A helical surface that mixes small hydrophobic side chains with charged ones sets a binder two tasks: to cover the nonpolar atoms, and to leave neighboring charges paired or hydrated. The diiron-binding domain-containing rubrerythrin protein from Clostridium presents such a site, here to a nanobody. All structures and outcomes below are computational predictions, untested by experiment.

Target sequence: MDNLKAEVRKSFRTEMFAFGLYTVLGKQYKNFKPNFGEHLQEAGKQEHMHGRIFKHFYQKQYNIELKEEKVCIAVGKCVGHMLRPMPLNKKLKMISDNEAKVSVEIEKKIAEGGNKDYIKALKRILPDEIAHSKIYSEAFEAK

Starting nanobody: QVQLQESGGGLVQAGGSLRLSCAASGNSALFNLMGWYRQAPGKEREFVAAIFDNGITAYADSVKGRFTISRDNAKNTVYLQMNSLKPEDTAVYYCASNSRKYWGQGTQVTVSS

Computed backbone of the complex, before any changes:
Amino acid sequence: MDNLKAEVRKSFRTEMFAFGLYTVLGKQYKNFKPNFGEHLQEAGKQEHMHGRIFKHFYQKQYNIELKEEKVCIAVGKCVGHMLRPMPLNKKLKMISDNEAKVSVEIEKKIAEGGNKDYIKALKRILPDEIAHSKIYSEAFEAK
Amino acid sequence: QVQLQESGGGLVQAGGSLRLSCAASGNSALFNLMGWYRQAPGKEREFVAAIFDNGITAYADSVKGRFTISRDNAKNTVYLQMNSLKPEDTAVYYCASNSRKYWGQGTQVTVSS
């Protein structure tokens, strides 16, 4: 119970951070390739939805309000601005590798089972995270 | 749409090694996340390991340090190197893709004491 509570809160924070980060990167790189900026912003919107899914689960399961959504989004935006000097290929590689790490861990958690509503949420989220993991290769390795 | 074919199972003495293979064919967009699972008689299927197409991995705690998952993207093949095998590793091993949406037929691994 306590391990799941902390895990869900961390996941919520991470998703809200990712929304902020993708939002800034999408604006910075809107002209890199056709629709690239929009693709990053759509990935960000999916992360926001994932964060809202974890928030709703947490508040329902534990009857405790999570109030840190705006702060986590702002931190993600701040990091996006601070990373401006880094080449796009390097920062996008880092982001995609982290999304791949999240994807394999989600698969492990789904397979291990547990709380039915949590597992349902993970199953909803996983396809989006797999797609986010491919953003780097689609931009720099696809022919 | 997707076909998965496991191979490499068999009988081995405790402490021994086996290497399982899973050849995948079909739409390569469905092979991004590949995994190995196992099911012993009378038990539920359990997670063993997963690998993403960029090489990022995860392992069940019971196999960490003994099993290694890897992949060859050019051959669309995923491997499970199993070292220091124990009788409790005896099971049918299954390959699966994209969050267990597609499954192979399984390969038997038997570890004798």

Numbering is sequential along each chain rather than by an antibody scheme. Initially, binder Leu33 and Phe52 cover a patch that includes target Ala100, Val104 and Ile130. Around it, binder Asp53, Asp61 and Arg100 form salt bridges with target Lys134, Lys108 and Glu107, respectively. Each round mutates the template, the best design so far.

## Round 1: positions 53, 56 and 99

Mutating aspartate 53 to tyrosine, isoleucine 56 to valine and serine 99 to asparagine is expected to reduce affinity. The variant cannot be placed reliably on the target. Tyrosine cannot reproduce the salt bridge to target Lys134, a plausible cost, although the other mutations may contribute.

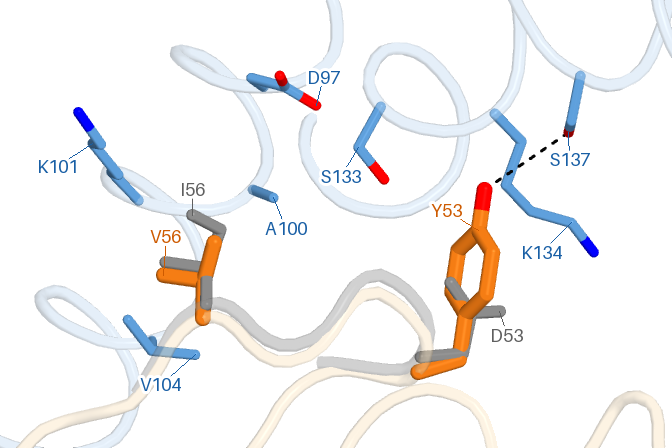
Isoleucine 56 to valine and aspartate 53 to tyrosine near target Ala100 and Lys134, with old side chains gray, new ones orange and target residues blue. In every panel, a dashed line is a polar contact in that particular model; the text counts only contacts that most of the models share.

## Round 2: positions 33, 54 and 99

With leucine 33 to isoleucine, asparagine 54 to leucine and serine 99 to glycine, predicted affinity is much lower. No dependable binding geometry emerges. Template Asn54 and Ser99 hydrogen-bond to target Asp97 and Glu107, and neither replacement offers a side-chain donor.

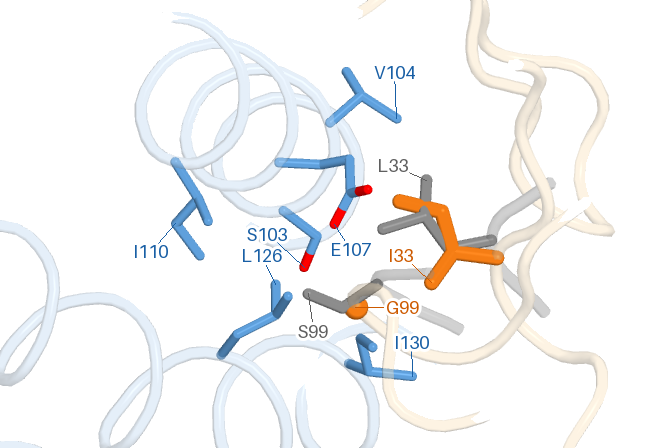
Leucine 33 to isoleucine and serine 99 to glycine, near target Val104 and Glu107.

## Round 3: position 32

Asparagine 32 to isoleucine is computed to be unfavorable. The asparagine, in CDR1, rests against target Ile130, a seemingly suitable neighbor for isoleucine. The variant's placement is uncertain, and the contacts do not explain the loss.

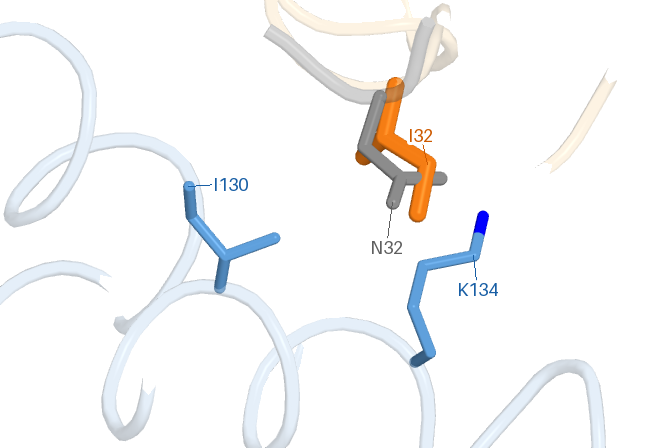
Asparagine 32 to isoleucine, near target Ile130 and Lys134.

## Round 4: positions 51, 56 and 100

Isoleucine 51 to valine, isoleucine 56 to methionine and arginine 100 to lysine are together predicted to be very damaging. The complex is poorly defined. Lysine retains the charge but may not match arginine's pairing with target Glu107, while methionine may fit less well against target Ala100 and Lys101.

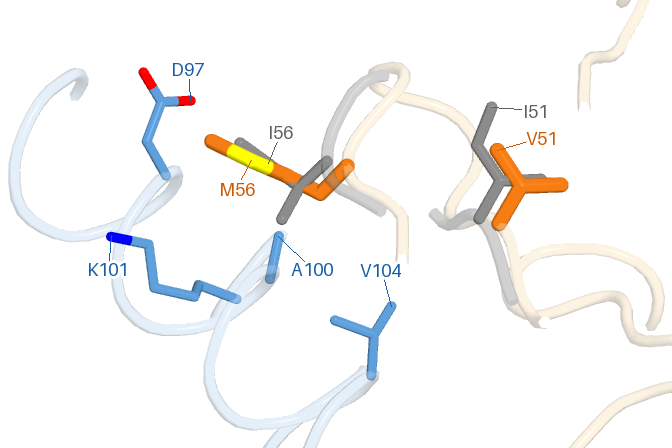
Isoleucine 56 to methionine and isoleucine 51 to valine, near target Ala100 and Val104.

## Round 5: positions 30, 32 and 52

Combining leucine 30 to aspartate, asparagine 32 to isoleucine and phenylalanine 52 to valine is expected to enhance affinity greatly, and this design becomes the template. Position 30 makes no persistent contact before or after. Ile32 keeps target Ile130 and adds Lys134. Of the target residues beneath the phenyl ring (Ala100, Ser103, Ile130, Ser133 and Lys134), Val52 retains only Ala100. Binder Leu33 exchanges target Leu126 for Ser103.

Since Ile32 alone is unfavorable, context evidently matters. Removing the ring may give it room, but no single mutation can be credited.

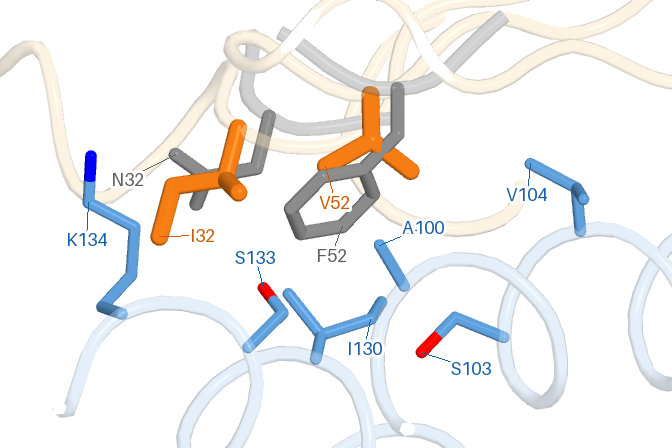
Phenylalanine 52 to valine and asparagine 32 to isoleucine, near target Ala100, Ile130 and Lys134.

## Round 6: position 53

On changing aspartate 53 to glycine, predicted binding is sharply reduced. Both the packing and the salt bridge with target Lys134 disappear, suggesting that this charge pair anchors CDR2.

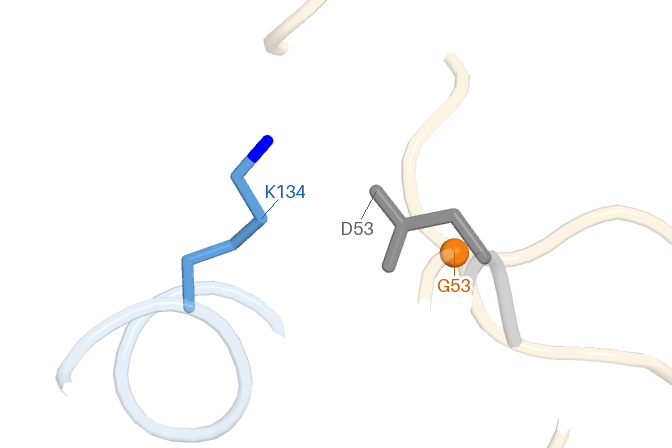
Aspartate 53 to glycine, near target Lys134.

## Round 7: position 57

Threonine 57 to alanine is computed to be favorable and joins the template. Both residues merely graze target Val104, and binder Lys64 moves near the like-charged target Lys108, so the contacts leave the gain unexplained.

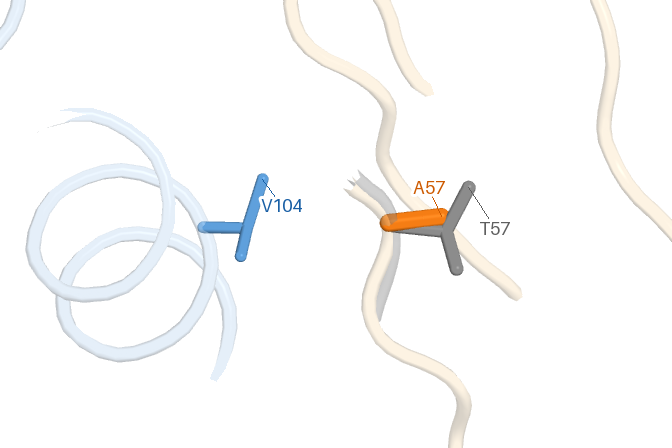
Threonine 57 to alanine, near target Val104.

## Round 8: position 100

Arginine 100 to asparagine lowers predicted affinity. A hydrogen bond replaces the salt bridge to target Glu107, and packing against target Ile110 is lost. Removing a positive charge near target Lys123 apparently fails to compensate.

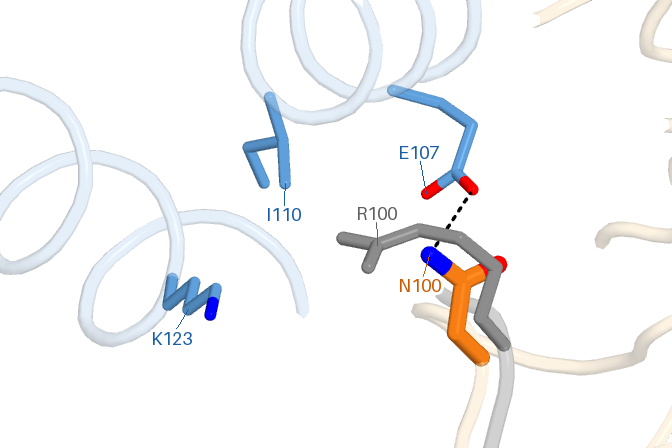
Arginine 100 to asparagine, near target Glu107, Ile110 and Lys123.

## Round 9: positions 32, 56 and 57

Isoleucine 32 to glutamine, isoleucine 56 to glutamine and alanine 57 to glycine are jointly expected to reduce affinity. Positions 32 and 57 keep their neighbors, but Gln56 loses target Asp97 and Lys101, retaining Ala100. Binder Val52 gains target Val104 as Leu33 loses it, and Arg100 leaves target Ile110. Poorer nonpolar coverage is a likely cause.

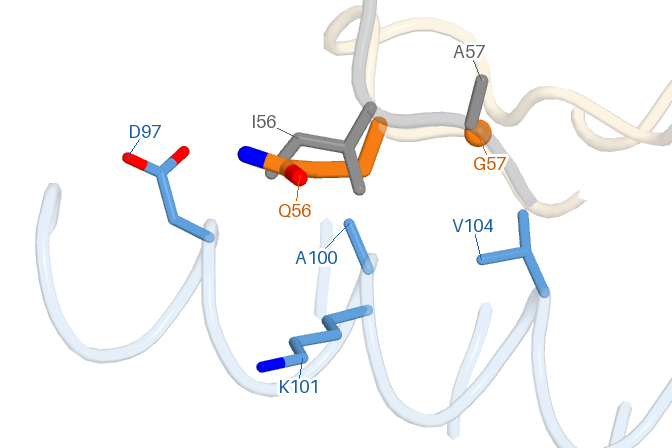
Isoleucine 56 to glutamine and alanine 57 to glycine, near target Asp97, Ala100 and Lys101.

## Round 10: position 54

Asparagine 54 to valine is predicted to be highly damaging, and no reliable complex results. Valine's side chain cannot donate a hydrogen bond to target Asp97, which probably needs a polar partner here.

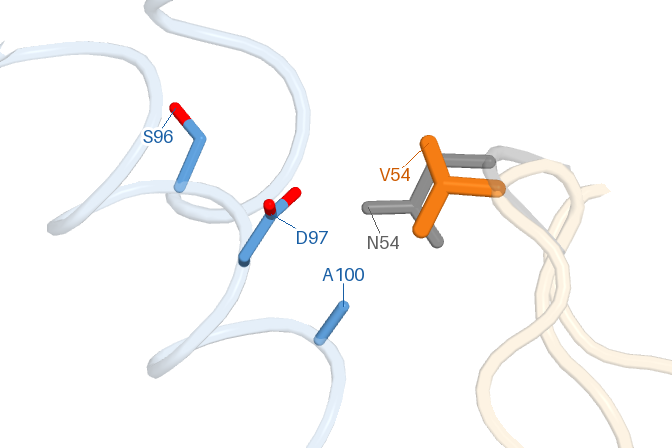
Asparagine 54 to valine, near target Asp97.

## Round 11: positions 33, 51 and 57

With leucine 33 to isoleucine, isoleucine 51 to glutamate and alanine 57 to histidine, predicted binding is greatly reduced. The variant has no trustworthy orientation. Positions 51 and 57 only brush target Val104 in the template, so altered branching at the central Leu33 is one suspect. A charge at 51 could also disturb the nanobody's fold.

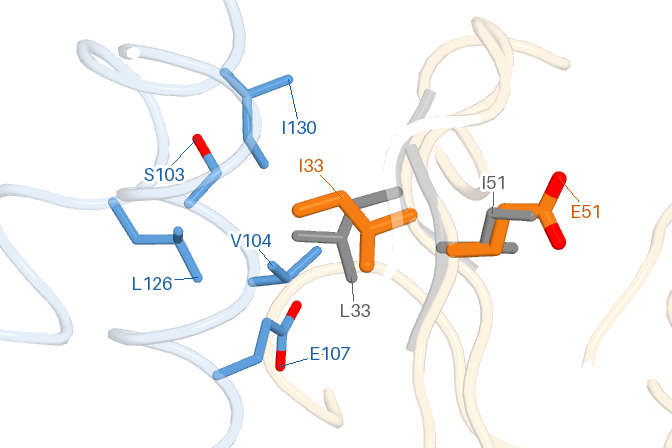
Leucine 33 to isoleucine and isoleucine 51 to glutamate, near target Val104 and Ile130.

## Round 12: position 33

Leucine 33 to glycine is computed to be strongly unfavorable. Leucine spans target Ser103, Val104, Glu107 and Ile130, and without it the binding mode is unresolved. Deleting the side chain presumably hollows out the center of the interface.

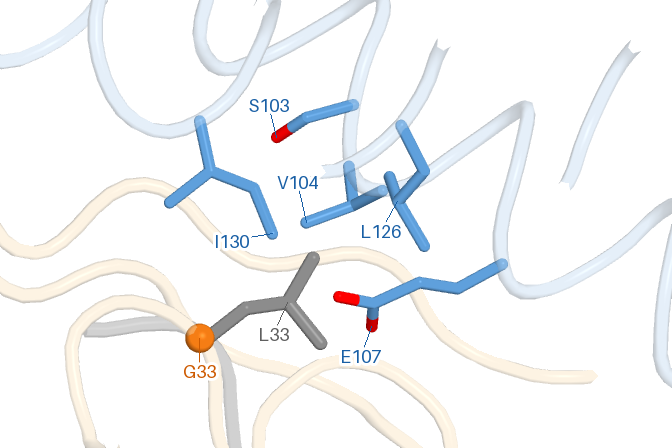
Leucine 33 to glycine, near target Val104, Glu107 and Ile130.

## Round 13: positions 53, 54 and 100

After aspartate 53 to leucine, asparagine 54 to threonine and arginine 100 to isoleucine, predicted affinity is far lower. The new contacts cannot be assigned, but the mutations remove the charged partners of target Lys134 and Glu107 and alter the donor to target Asp97.

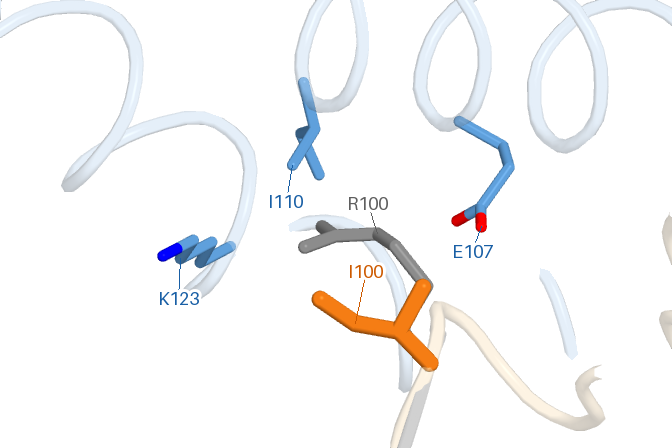
Arginine 100 to isoleucine, near target Glu107 and Ile110.

## Round 14: position 99

Serine 99 to glutamate is predicted to be advantageous and is carried forward. By now the serine, in CDR3, only skims target Glu107 and Leu126, whereas glutamate lies against target Leu126 and Pro127. It forms no salt bridge, so its longer reach may explain the gain, even as binder Arg100 loses contact with target Ile110.

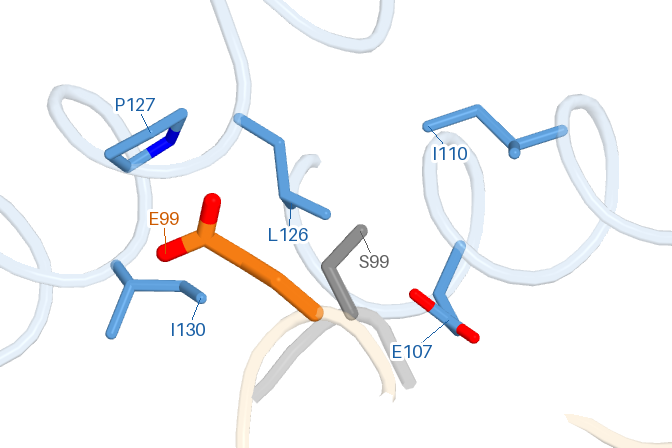
Serine 99 to glutamate, near target Leu126 and Pro127.

## Round 15: positions 32, 52 and 57

Isoleucine 32 to tyrosine, valine 52 to isoleucine and alanine 57 to threonine are expected to reduce affinity markedly. Tyr32 loses target Ile130, Ile52 gains target Val104, and position 57 remains marginal. Despite gains elsewhere, binder Leu33 loses target Ser103 and Val104, and Asp53 its packing against target Lys134. The added bulk may displace these central residues.

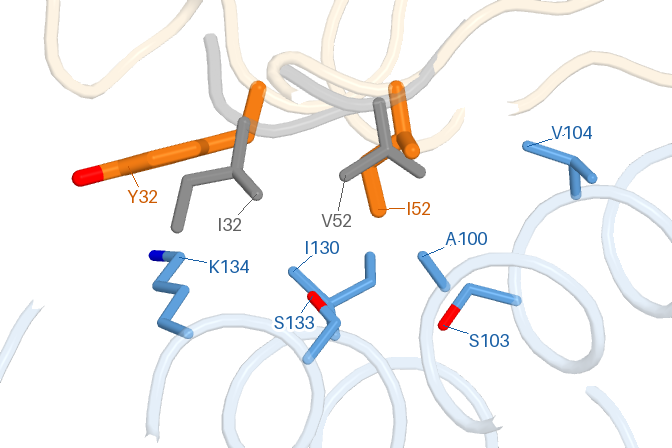
Valine 52 to isoleucine and isoleucine 32 to tyrosine, near target Val104, Ile130 and Lys134.

## Round 16: position 50

Alanine 50 to lysine is computed to be very unfavorable, with no convincing docked arrangement. Alanine's methyl group meets target Val104, where a long, charged side chain probably finds neither room nor hydration.

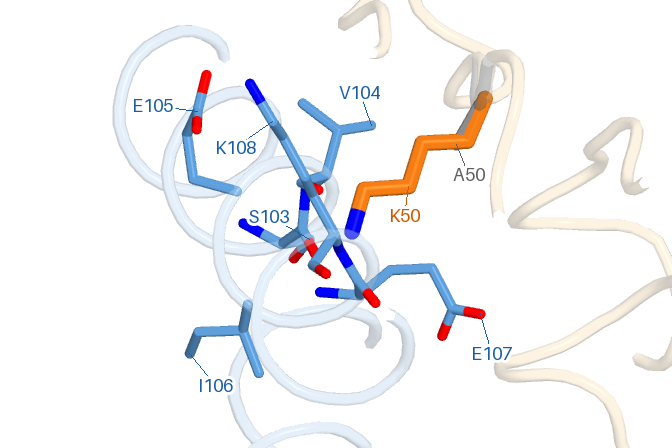
Alanine 50 to lysine, overlaid on the template's pose near target Val104 and Glu107.

## Round 17: positions 33, 53 and 57

With leucine 33 to phenylalanine, aspartate 53 to tyrosine and alanine 57 to leucine, predicted binding is severely reduced. The geometry is uncertain, but crowding near target Val104 and loss of the salt bridge to target Lys134 could both contribute.

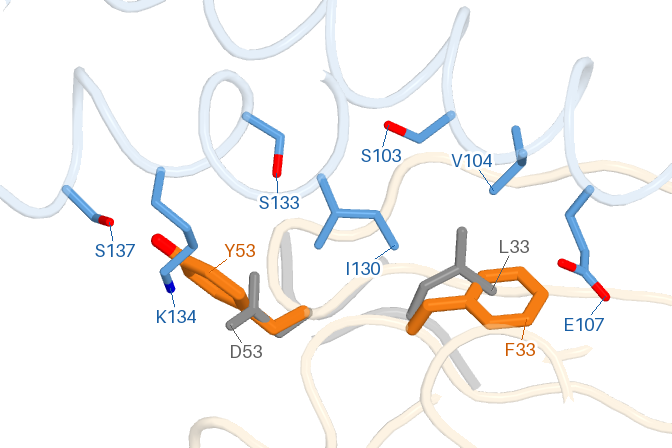
Leucine 33 to phenylalanine and aspartate 53 to tyrosine, overlaid on the template's pose near target Val104 and Lys134.

## The resulting design

The best design comes from round 14 and carries Asp30, Ile32, Val52, Ala57 and Glu99. Its predicted affinity is much higher than that of the start, and its interface is modelled with confidence.

Final nanobody: QVQLQESGGGLVQAGGSLRLSCAASGNSADFILMGWYRQAPGKEREFVAAIVDNGIAAYADSVKGRFTISRDNAKNTVYLQMNSLKPEDTAVYYCASNERKYWGQGTQVTVSS

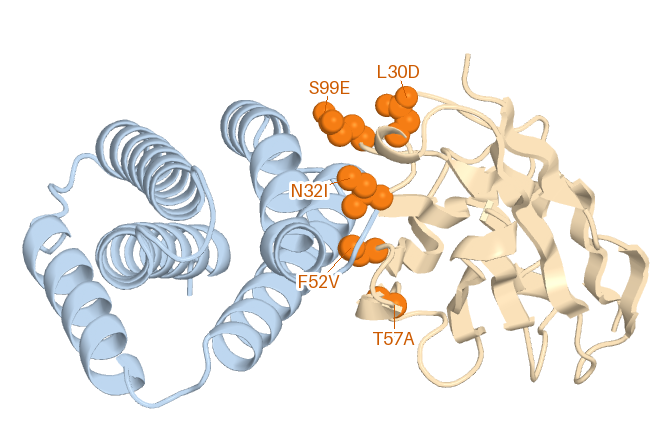
The final complex, with the target pale blue, the binder pale orange and mutated side chains as orange spheres.

The predictions favor a compact aliphatic center: binder Leu33 across target Val104 and Ile130, a small Ala50 against target Val104, and Ile56 over target Ala100. Ile32 is favored in company with Val52 and Asp30, and alanine is preferred to threonine at 57.

Around this center they favor matched polar partners: binder Asp53 for target Lys134, Asn54 for target Asp97 and Arg100 for target Glu107, with Glu99 reaching target Leu126 and Pro127. Binder Tyr37, Phe47, Tyr59 and Asp61 also engage the target around Glu107 and Lys108, but are never varied. The predictions argue against stripping away the polar partners, emptying position 33, placing lysine at 50, or enlarging positions 32 and 52 together.